Scientist: How does a small protein grip a site where greasy methionine, proline and isoleucine side chains lie among charged groups that prefer water? The target is L-dopachrome isomerase from Crepidotus variabilis.

Target sequence: MPLITLITNVQVEDSKGLNLELSKFSSETLGMPHIIISVNVVQSDSLSFAGSFDPAFFLKVESLGDNISPEANVKYTEAYSTFLKDKLSIPNDRGFIFFVDVGKTNIGFKGTTVAVLQEALAKVTEAQGDRSETLIQNRILSR

Starting 88-residue minibinder: MTLEDLKKQIKETYKMAEKRKDSPNLQAQYLIALVEWGKLYIDLAKKQGISEDEALQDLYNYMQKLAKEHGLQGLAFSEKKVYAINGN

Co-folded model of the target and the binder:
Amino acid sequence: MPLITLITNVQVEDSKGLNLELSKFSSETLGMPHIIISVNVVQSDSLSFAGSFDPAFFLKVESLGDNISPEANVKYTEAYSTFLKDKLSIPNDRGFIFFVDVGKTNIGFKGTTVAVLQEALAKVTEAQGDRSETLIQNRILSR
Amino acid sequence: MTLEDLKKQIKETYKMAEKRKDSPNLQAQYLIALVEWGKLYIDLAKKQGISEDEALQDLYNYMQKLAKEHGLQGLAFSEKKVYAINGN
């Protein structure tokens, strides 16, 4: 359930275009299906870094801890730094990238938490081992 | 995005869910995504004049094919279970 927030003082002529590029890039980089990724791109003239309004960024990656780790975050930083330089010409020393473990009990989706959804899916998956074979046989015999 | 594109996403998501059995939290994310892909498949199929029952049957058959082709086990979604998760 990754949420990616980009704030920059660089002008963004096509913010929706950049958003969709960042969304696809994040799906590939984080190894998460695009359908569960959210991205927000915010242009703000008031963003400063080190007391300067020179080109700068703020990037936050909020995700479950199993997807983020000390070793993975080094790789994610390299990838996102390249993206920011290629797309916005912002040097990798002009902002911080924050990785935040949100926890499955602290993410809401479909009117409940991810923890509740995970438990529901585990019950379905456990029952499906036997019931999947039965359902296949029933479909073949009934058709 | 086409019905074929959605099947490709379902295939990749299913493979990742099976690959990440080592992490219940990561696997859950792939399973939740798989359900959302299935919903989009059904919605698009209905817009093209395919009935919900036919679309569910097609997804079920596709998932069983994937399980056999890739040696995947234990993550076969029945049409009823996919529907129940999406409906509640």
């Amino acid at each position: 359930m990754p949420l990616i927030t980009l704030i920059t003082n660089v002008q963004v002529e096509d913010s929706k275009g950049l958003n969709l590029e960042l969304s696809k890039f994040s799906s590939e980089t984080l190894g998460m299906p695009h359908i569960i990724i959210s991205v927000n791109v915010v242009q703000s003239d008031s963003l400063s870094f080190a007391g300067s309004f020179d080109p700068a960024f703020f990037l936050k990656v909020e995700s479950l801890g199993d997807n983020i780790s000390p070793e993975a975050n080094v790789k994610y930083t390299e990838a996102y730094s390249t993206f920011l330089k290629d797309k916005l010409s912002i040097p990798n020393d002009r902002g911080f990238i924050f990785f935040v473990d949100v926890g499955k009990t602290n993410i809401g989706f479909k009117g409940t938490t991810v923890a509740v959804l995970q438990e529901a899916l585990a019950k379905v998956t456990e029952a499906q081992g036997d019931r999947s074979e039965t359902l296949i046989q029933n479909r073949i015999l009934s058709r | 995005m086409t019905l074929e594109d959605l099947k490709k996403q379902i295939k990749e998501t299913y493979k990742m869910a099976e690959k990440r059995k080592d992490s219940p939290n990561l696997q859950a994310q792939y399973l939740i995504a798989l359900v959302e892909w299935g919903k989009l498949y059904i919605d698009l199929a209905k817009k093209q004049g395919i009935s919900e029952d036919e679309a569910l049957q097609d997804l079920y058959n596709y998932m069983q094919k994937l399980a056999k082709e890739h040696g995947l086990q234990g993550l076969a979604f029945s049409e009823k279970k996919v529907y129940a998760i999406n409906g509640n």

Colleague: It has to cover the nonpolar surface without stranding charges, here mainly using its second helix. All structures and outcomes are computed, not measured, with changes in binding taken from how a model rates each variant's interface.

Scientist: What does p.Ile32Leu do in that helix?

Colleague: It ranks about level with the start, which stays. Both isomers touch target Met1 and Leu121, but leucine trades Phe109 and Leu117 for Gln118 as the binder resettles.

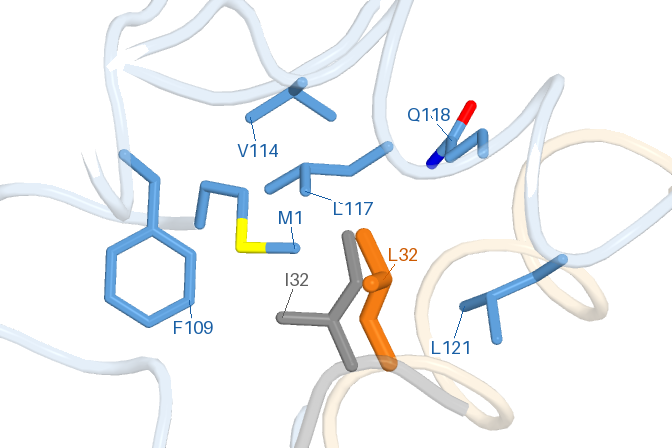
The p.Ile32Leu site near target Met1, Phe109 and Leu121, with the old side chain gray, the new orange and target residues blue. Each close-up shows one of several predicted models, with close polar atoms joined by dashes; the discussion ignores those that don't recur across predictions.

Scientist: And p.Leu75Gln + p.Ala76Leu, in the binder's long loop?

Colleague: Predicted affinity is essentially unchanged, so neither is kept. Position 75 leaves target Thr125, and position 76 gives up a backbone hydrogen bond to Gln128, only grazing Leu121 and Thr125. Those starting contacts seem dispensable.

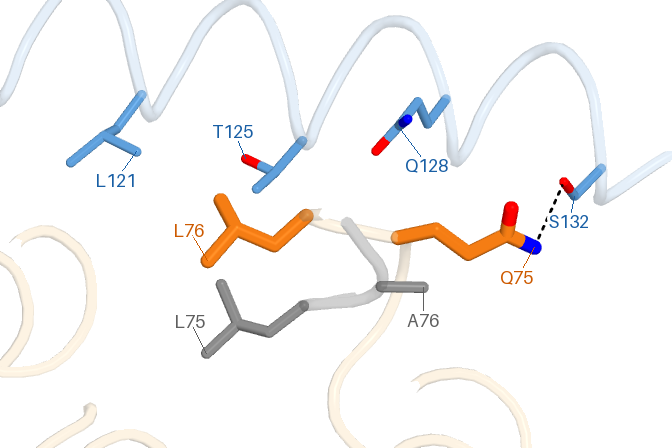
The p.Leu75Gln + p.Ala76Leu sites near target Leu121, Thr125 and Gln128, with the old binder overlaid on the new pose.

Scientist: What about p.Asn25Phe + p.Glu36Met in the second helix?

Colleague: That ranks lower. Binder Asn25 hydrogen-bonds to target Asp66, Lys104 and Gln118, whereas phenylalanine only leans against Lys104. Methionine keeps Glu36's contacts with target Ile35 and Phe109 but cannot form its salt bridge to Lys110. Either polar loss could be responsible.

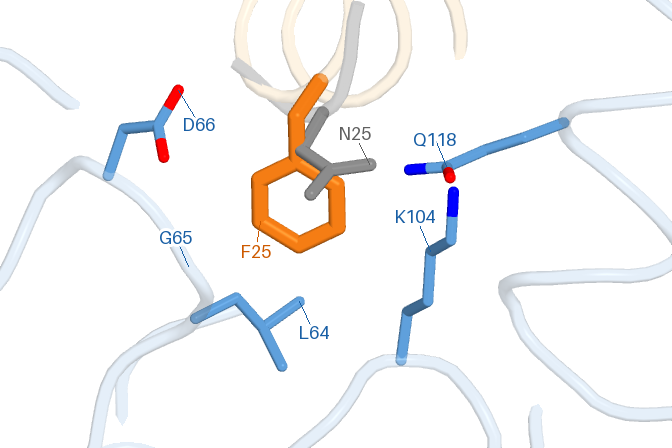
The p.Asn25Phe site near target Asp66, Lys104 and Gln118.

Scientist: How does p.Ile32Val + p.Gln57Met fare?

Colleague: It ranks far lower. The shorter valine still reaches target Met1 and Phe109 but loses Leu117 and Leu121. In the third helix, methionine drops Gln57's hydrogen bond to target Arg139. Thinner nonpolar packing is a plausible cause, though the effects aren't separated.

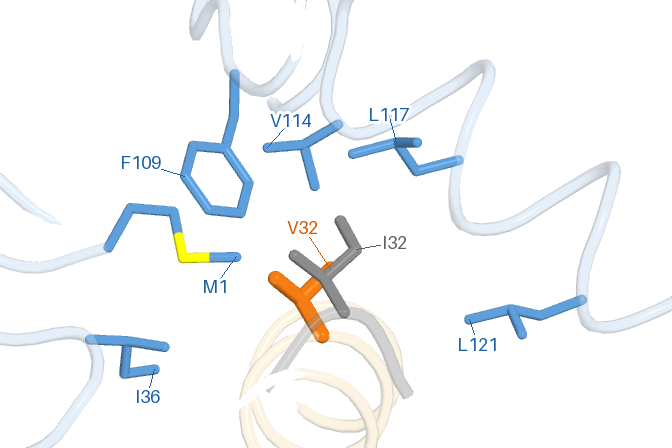
The p.Ile32Val site near target Met1, Phe109, Leu117 and Leu121.

Scientist: What happens with p.Gln29Glu + p.Phe77Gln?

Colleague: The ranking hardly moves, and the start remains the best design so far. In the second helix, glutamate preserves glutamine's hydrogen bond to the target's Met1 backbone and its contacts with Met32 and Leu64. Loop position 77 loses its backbone bond to target Gln128.

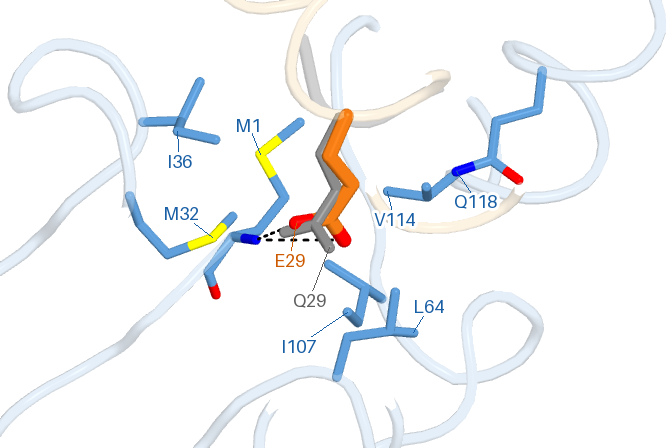
The p.Gln29Glu site near target Met1, Met32 and Leu64.

Scientist: And p.Ala33Glu, midway along the second helix?

Colleague: It is predicted to destabilize the complex severely, leaving no reliable placement for the binder. Alanine's methyl group nestles against target Pro33 and Ile36. That spot probably offers neither room nor water for a carboxylate.

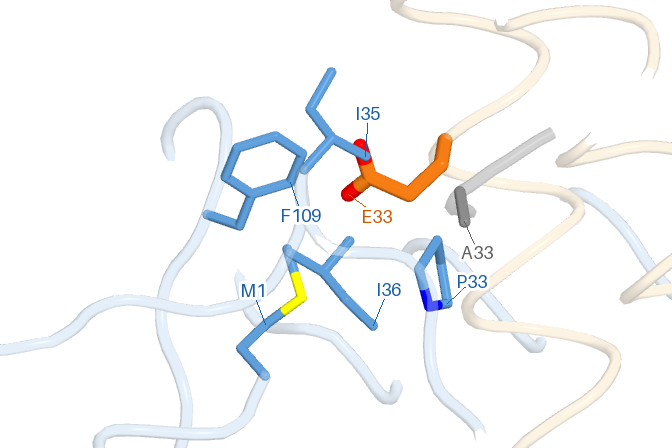
The p.Ala33Glu site near target Pro33, Ile35 and Ile36.

Scientist: What about p.Ser23Asn + p.Phe77His?

Colleague: Predicted affinity is lower. Just before the second helix, asparagine retains serine's hydrogen bond to target Asp66, but nearby binder Leu26 slips off Asp66 and Asn67. His77 loses the backbone bond to target Gln128. Since Gln77 lost that too without an overall penalty, I tentatively suspect position 23.

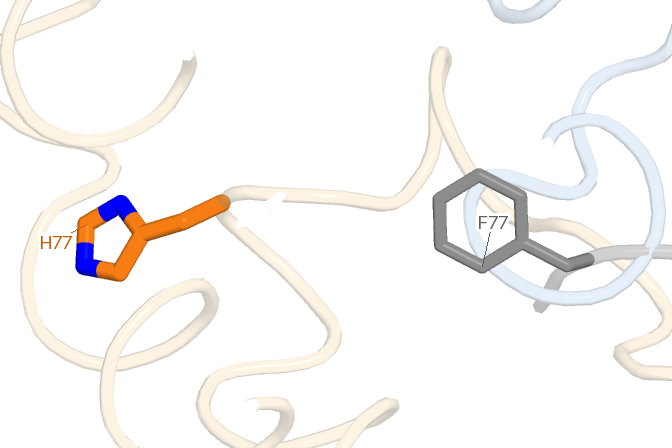
The p.Phe77His site, with the old binder overlaid on the new pose and no target residue close enough to draw.

Scientist: What does p.Ala28Lys do in the second helix?

Colleague: It ranks higher and becomes the best design so far. Lysine keeps alanine's contact with target Gln118 and adds a salt bridge to Glu119, despite the like charge of Lys104 nearby. The binder also shifts, bringing its Met16 onto target Gly31, Met32 and Pro33. That contact appears in unimproved variants too, so the charge pair seems the likelier explanation.

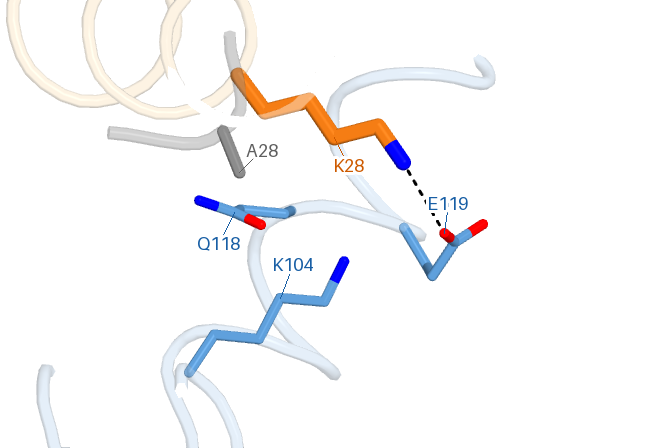
The p.Ala28Lys site near target Lys104, Gln118 and Glu119.

Scientist: On that background, how is p.Ala76Leu alone?

Colleague: It makes little predicted difference and isn't kept. Ala76 now shares a backbone hydrogen bond with target Glu126, while leucine finds no lasting partner. Binder Lys81 picks up target Leu121, Val124 and Thr125, perhaps compensating.

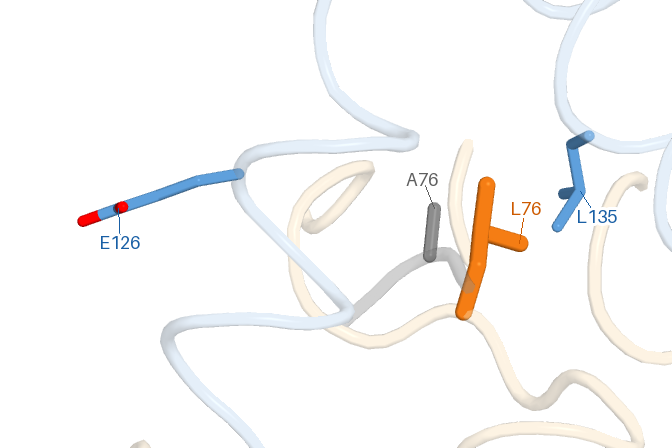
The p.Ala76Leu site near target Glu126 and Leu135.

Scientist: And p.Leu26Gln + p.Glu36Gln?

Colleague: Predicted affinity is much lower, and the model cannot settle on an arrangement. Binder Leu26 lay against target Asp66 and Asn67, and Glu36 paired with Lys110. One substitution makes a nonpolar side chain polar and the other removes a charge, so either could matter.

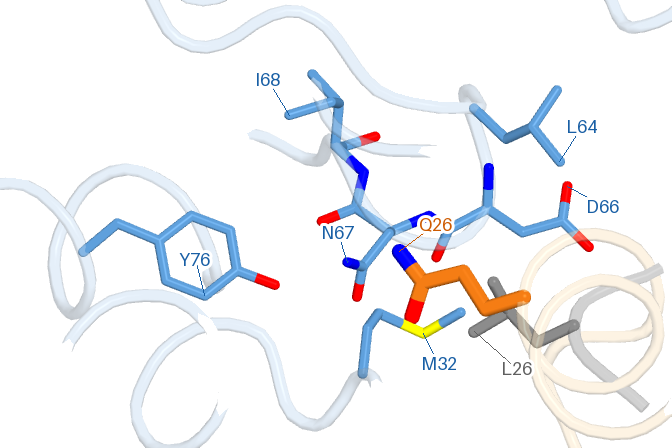
The p.Leu26Gln site near target Met32, Asp66 and Asn67, with the variant overlaid on the earlier design's pose.

Scientist: What comes of p.Gln29Phe?

Colleague: It is predicted to destabilize the complex. The ring keeps target Met32 and Leu64 and adds Val114 and Gln118, but cannot hydrogen-bond to the Met1 backbone. Extra nonpolar contact apparently doesn't repay leaving that polar group unpartnered.

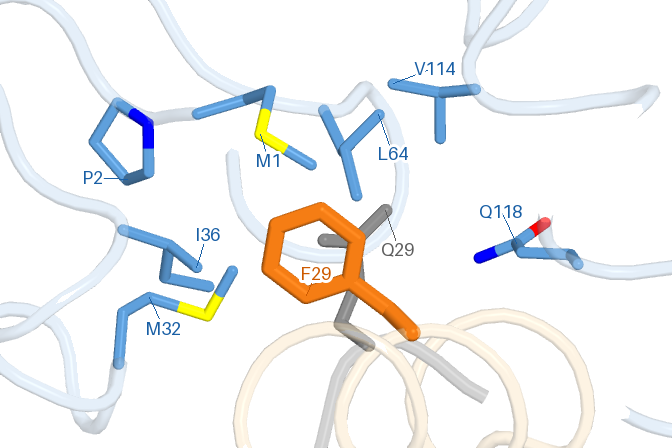
The p.Gln29Phe site near target Met1, Met32, Leu64 and Val114.

Scientist: How about p.Glu36Asp + p.Ala76Gly?

Colleague: The variant ranks far lower, with no dependable binding geometry. Aspartate keeps the charge but may be too short to lie along target Ile35 and Phe109 and still reach Lys110. Glycine could also loosen the loop where Ala76 met target Glu126.

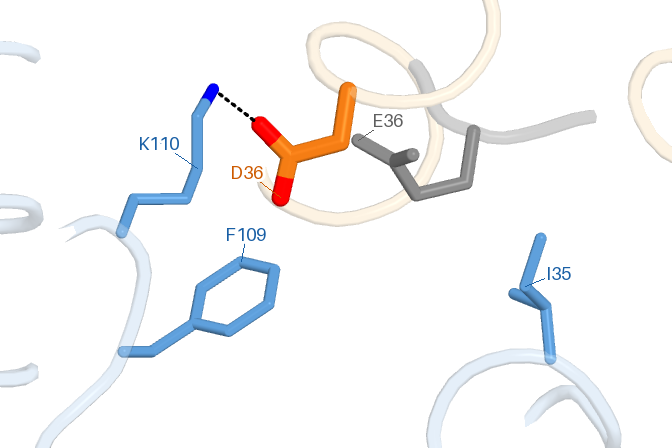
The p.Glu36Asp site near target Ile35, Phe109 and Lys110.

Scientist: And p.Met16Val + p.Val82Pro?

Colleague: That pair ranks lower. From the first helix, Met16 spans target Gly31, Met32 and Pro33, while valine reaches only Gly31. Proline loses Val82's contact with target Val124, and binder Ser78's backbone bond to that residue goes too. Both regions give up contact, so the blame may be shared.

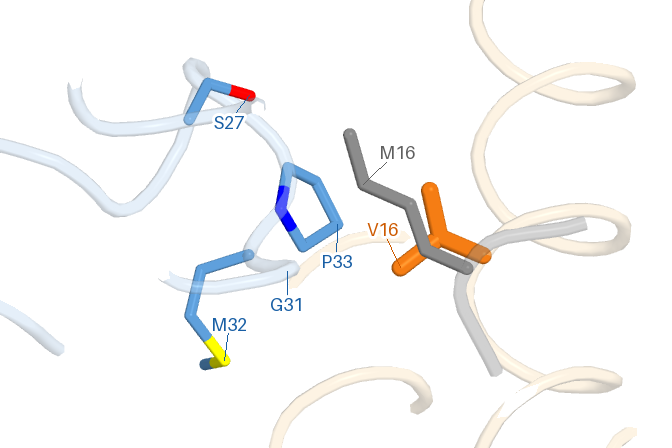
The p.Met16Val site near target Gly31, Met32 and Pro33.

Scientist: What about p.Lys28Leu + p.Lys81Gln?

Colleague: Predicted affinity is lower. Leucine touches target Val114 and Gln118 but forfeits the Glu119 salt bridge, and binder Met16 leaves its patch. Gln81 gains target Val124, where lysine had no regular partner. This fits a preference for positive charge at 28, without isolating it.

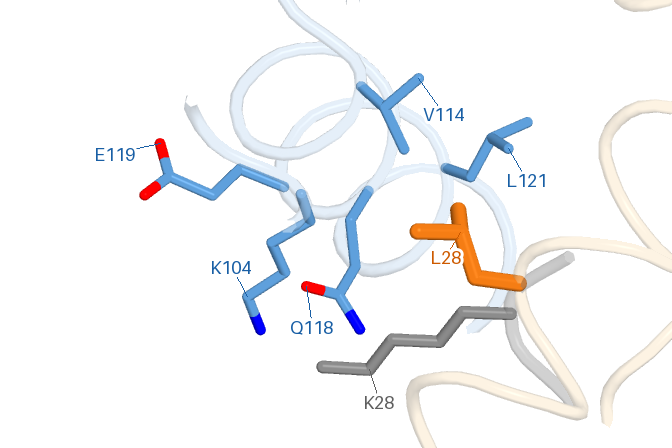
The p.Lys28Leu site near target Val114, Gln118 and Glu119.

Scientist: How does p.Arg20Tyr + p.Val82Ile come out?

Colleague: It is predicted to destabilize the complex greatly, and the binder's position becomes uncertain. From the first helix, Arg20 hydrogen-bonded to target Asn67 and the Asp66 backbone, a reach tyrosine probably cannot match. Isoleucine also adds bulk where Val82 met target Val124, so the cause is unresolved.

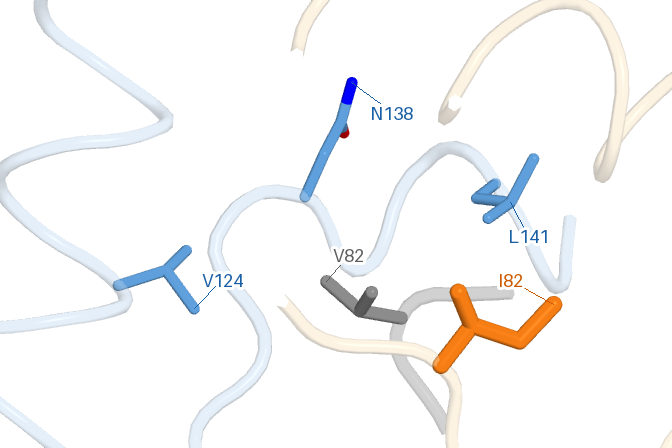
The p.Val82Ile site near target Val124, Asn138 and Leu141.

Scientist: And p.Gln29Glu + p.Gln57Glu?

Colleague: This ranks higher, and both substitutions join Lys28 in the best design so far. Glu29 keeps the backbone bond and the contacts with target Met32 and Leu64, and now also rests against Met1. Its charge may suit the target's amino terminus. Position 57 has no persistent contact before or after. Since Glu29 brought no gain in its earlier pairing, the contacts don't tell us which substitution helps.

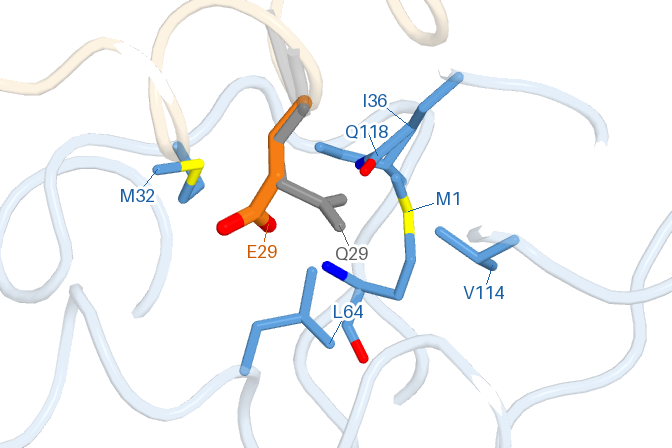
The p.Gln29Glu site near target Met1, Met32 and Leu64.

Scientist: What does p.Ala84Ile + p.Ile85Val do near the binder's tail?

Colleague: Predicted affinity is far lower. Position 84 has no stable contact either way, and Ile85 merely brushed target Leu141. The binder moves and its Ala76 loses target Glu126, but the local contacts don't explain so large a drop.

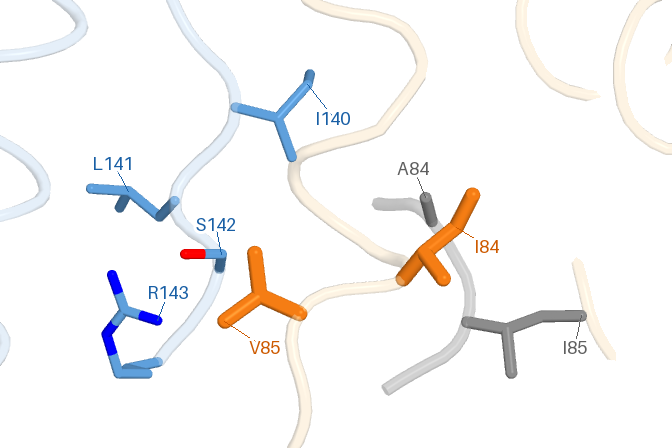
The p.Ala84Ile + p.Ile85Val sites near target Ile140, Leu141 and Arg143, with the old binder overlaid on the new pose.

Scientist: And p.Ser23Asn by itself?

Colleague: It ranks far lower, with no trustworthy docking. Ser23 only skims target Asp66 here, so a lost contact is an unlikely cause. Serine often caps the start of a helix, and asparagine may subtly alter that turn, which would also fit its earlier pairing.

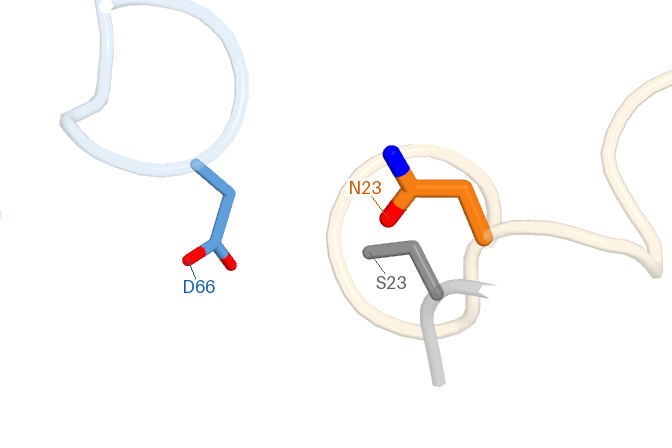
The p.Ser23Asn site near target Asp66.

Scientist: What about p.Lys11Ala in the first helix?

Colleague: It ranks about the same and isn't carried forward. Neither side chain engages the target, and a few new contacts from the binder's loop bring no clear benefit.

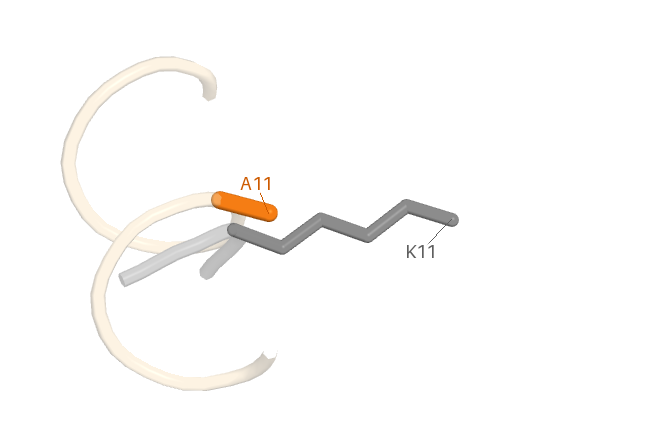
The p.Lys11Ala site, with no target residue close enough to draw.

Scientist: Which design is best overall?

Colleague: The one carrying p.Ala28Lys + p.Gln29Glu + p.Gln57Glu, which ranks far higher than the start and has a confidently predicted interface.

Final sequence: MTLEDLKKQIKETYKMAEKRKDSPNLQKEYLIALVEWGKLYIDLAKKQGISEDEALEDLYNYMQKLAKEHGLQGLAFSEKKVYAINGN

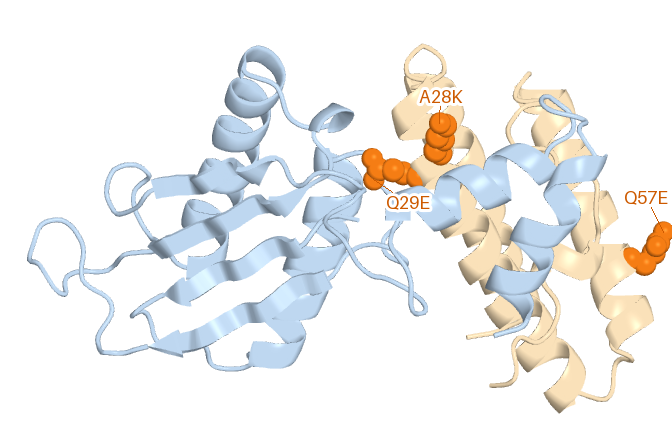
The whole final complex, with the target pale blue, the binder pale orange and side chains that differ from the start as orange spheres.

Scientist: So what does this target want from a binder?

Colleague: The predictions favor a second helix with a fitted nonpolar face: small Ala33 against target Pro33 and Ile36, isoleucine or leucine at 32 by Met1, and Leu26, Tyr30 and Trp37 along the target's Met32 to Ile35 stretch. The first helix supports this with long Met16.

Among polar groups, they favor a hydrogen-bond acceptor at 29 for the target's Met1 backbone, glutamate at 36 for Lys110, and Asn25 and Arg20 for Asp66 and Asn67. Lysine is preferred at 28, although its Glu119 salt bridge is absent from the final model. Support for positions 16, 20, 25, 26 and 36 comes only from paired substitutions.

The predictions argue against a bulky charge at 33, an aromatic ring at 29 and asparagine at 23. Binder positions 11 and 75 to 77 look more forgiving, but changing 84 and 85 together is costly despite their sparse contacts.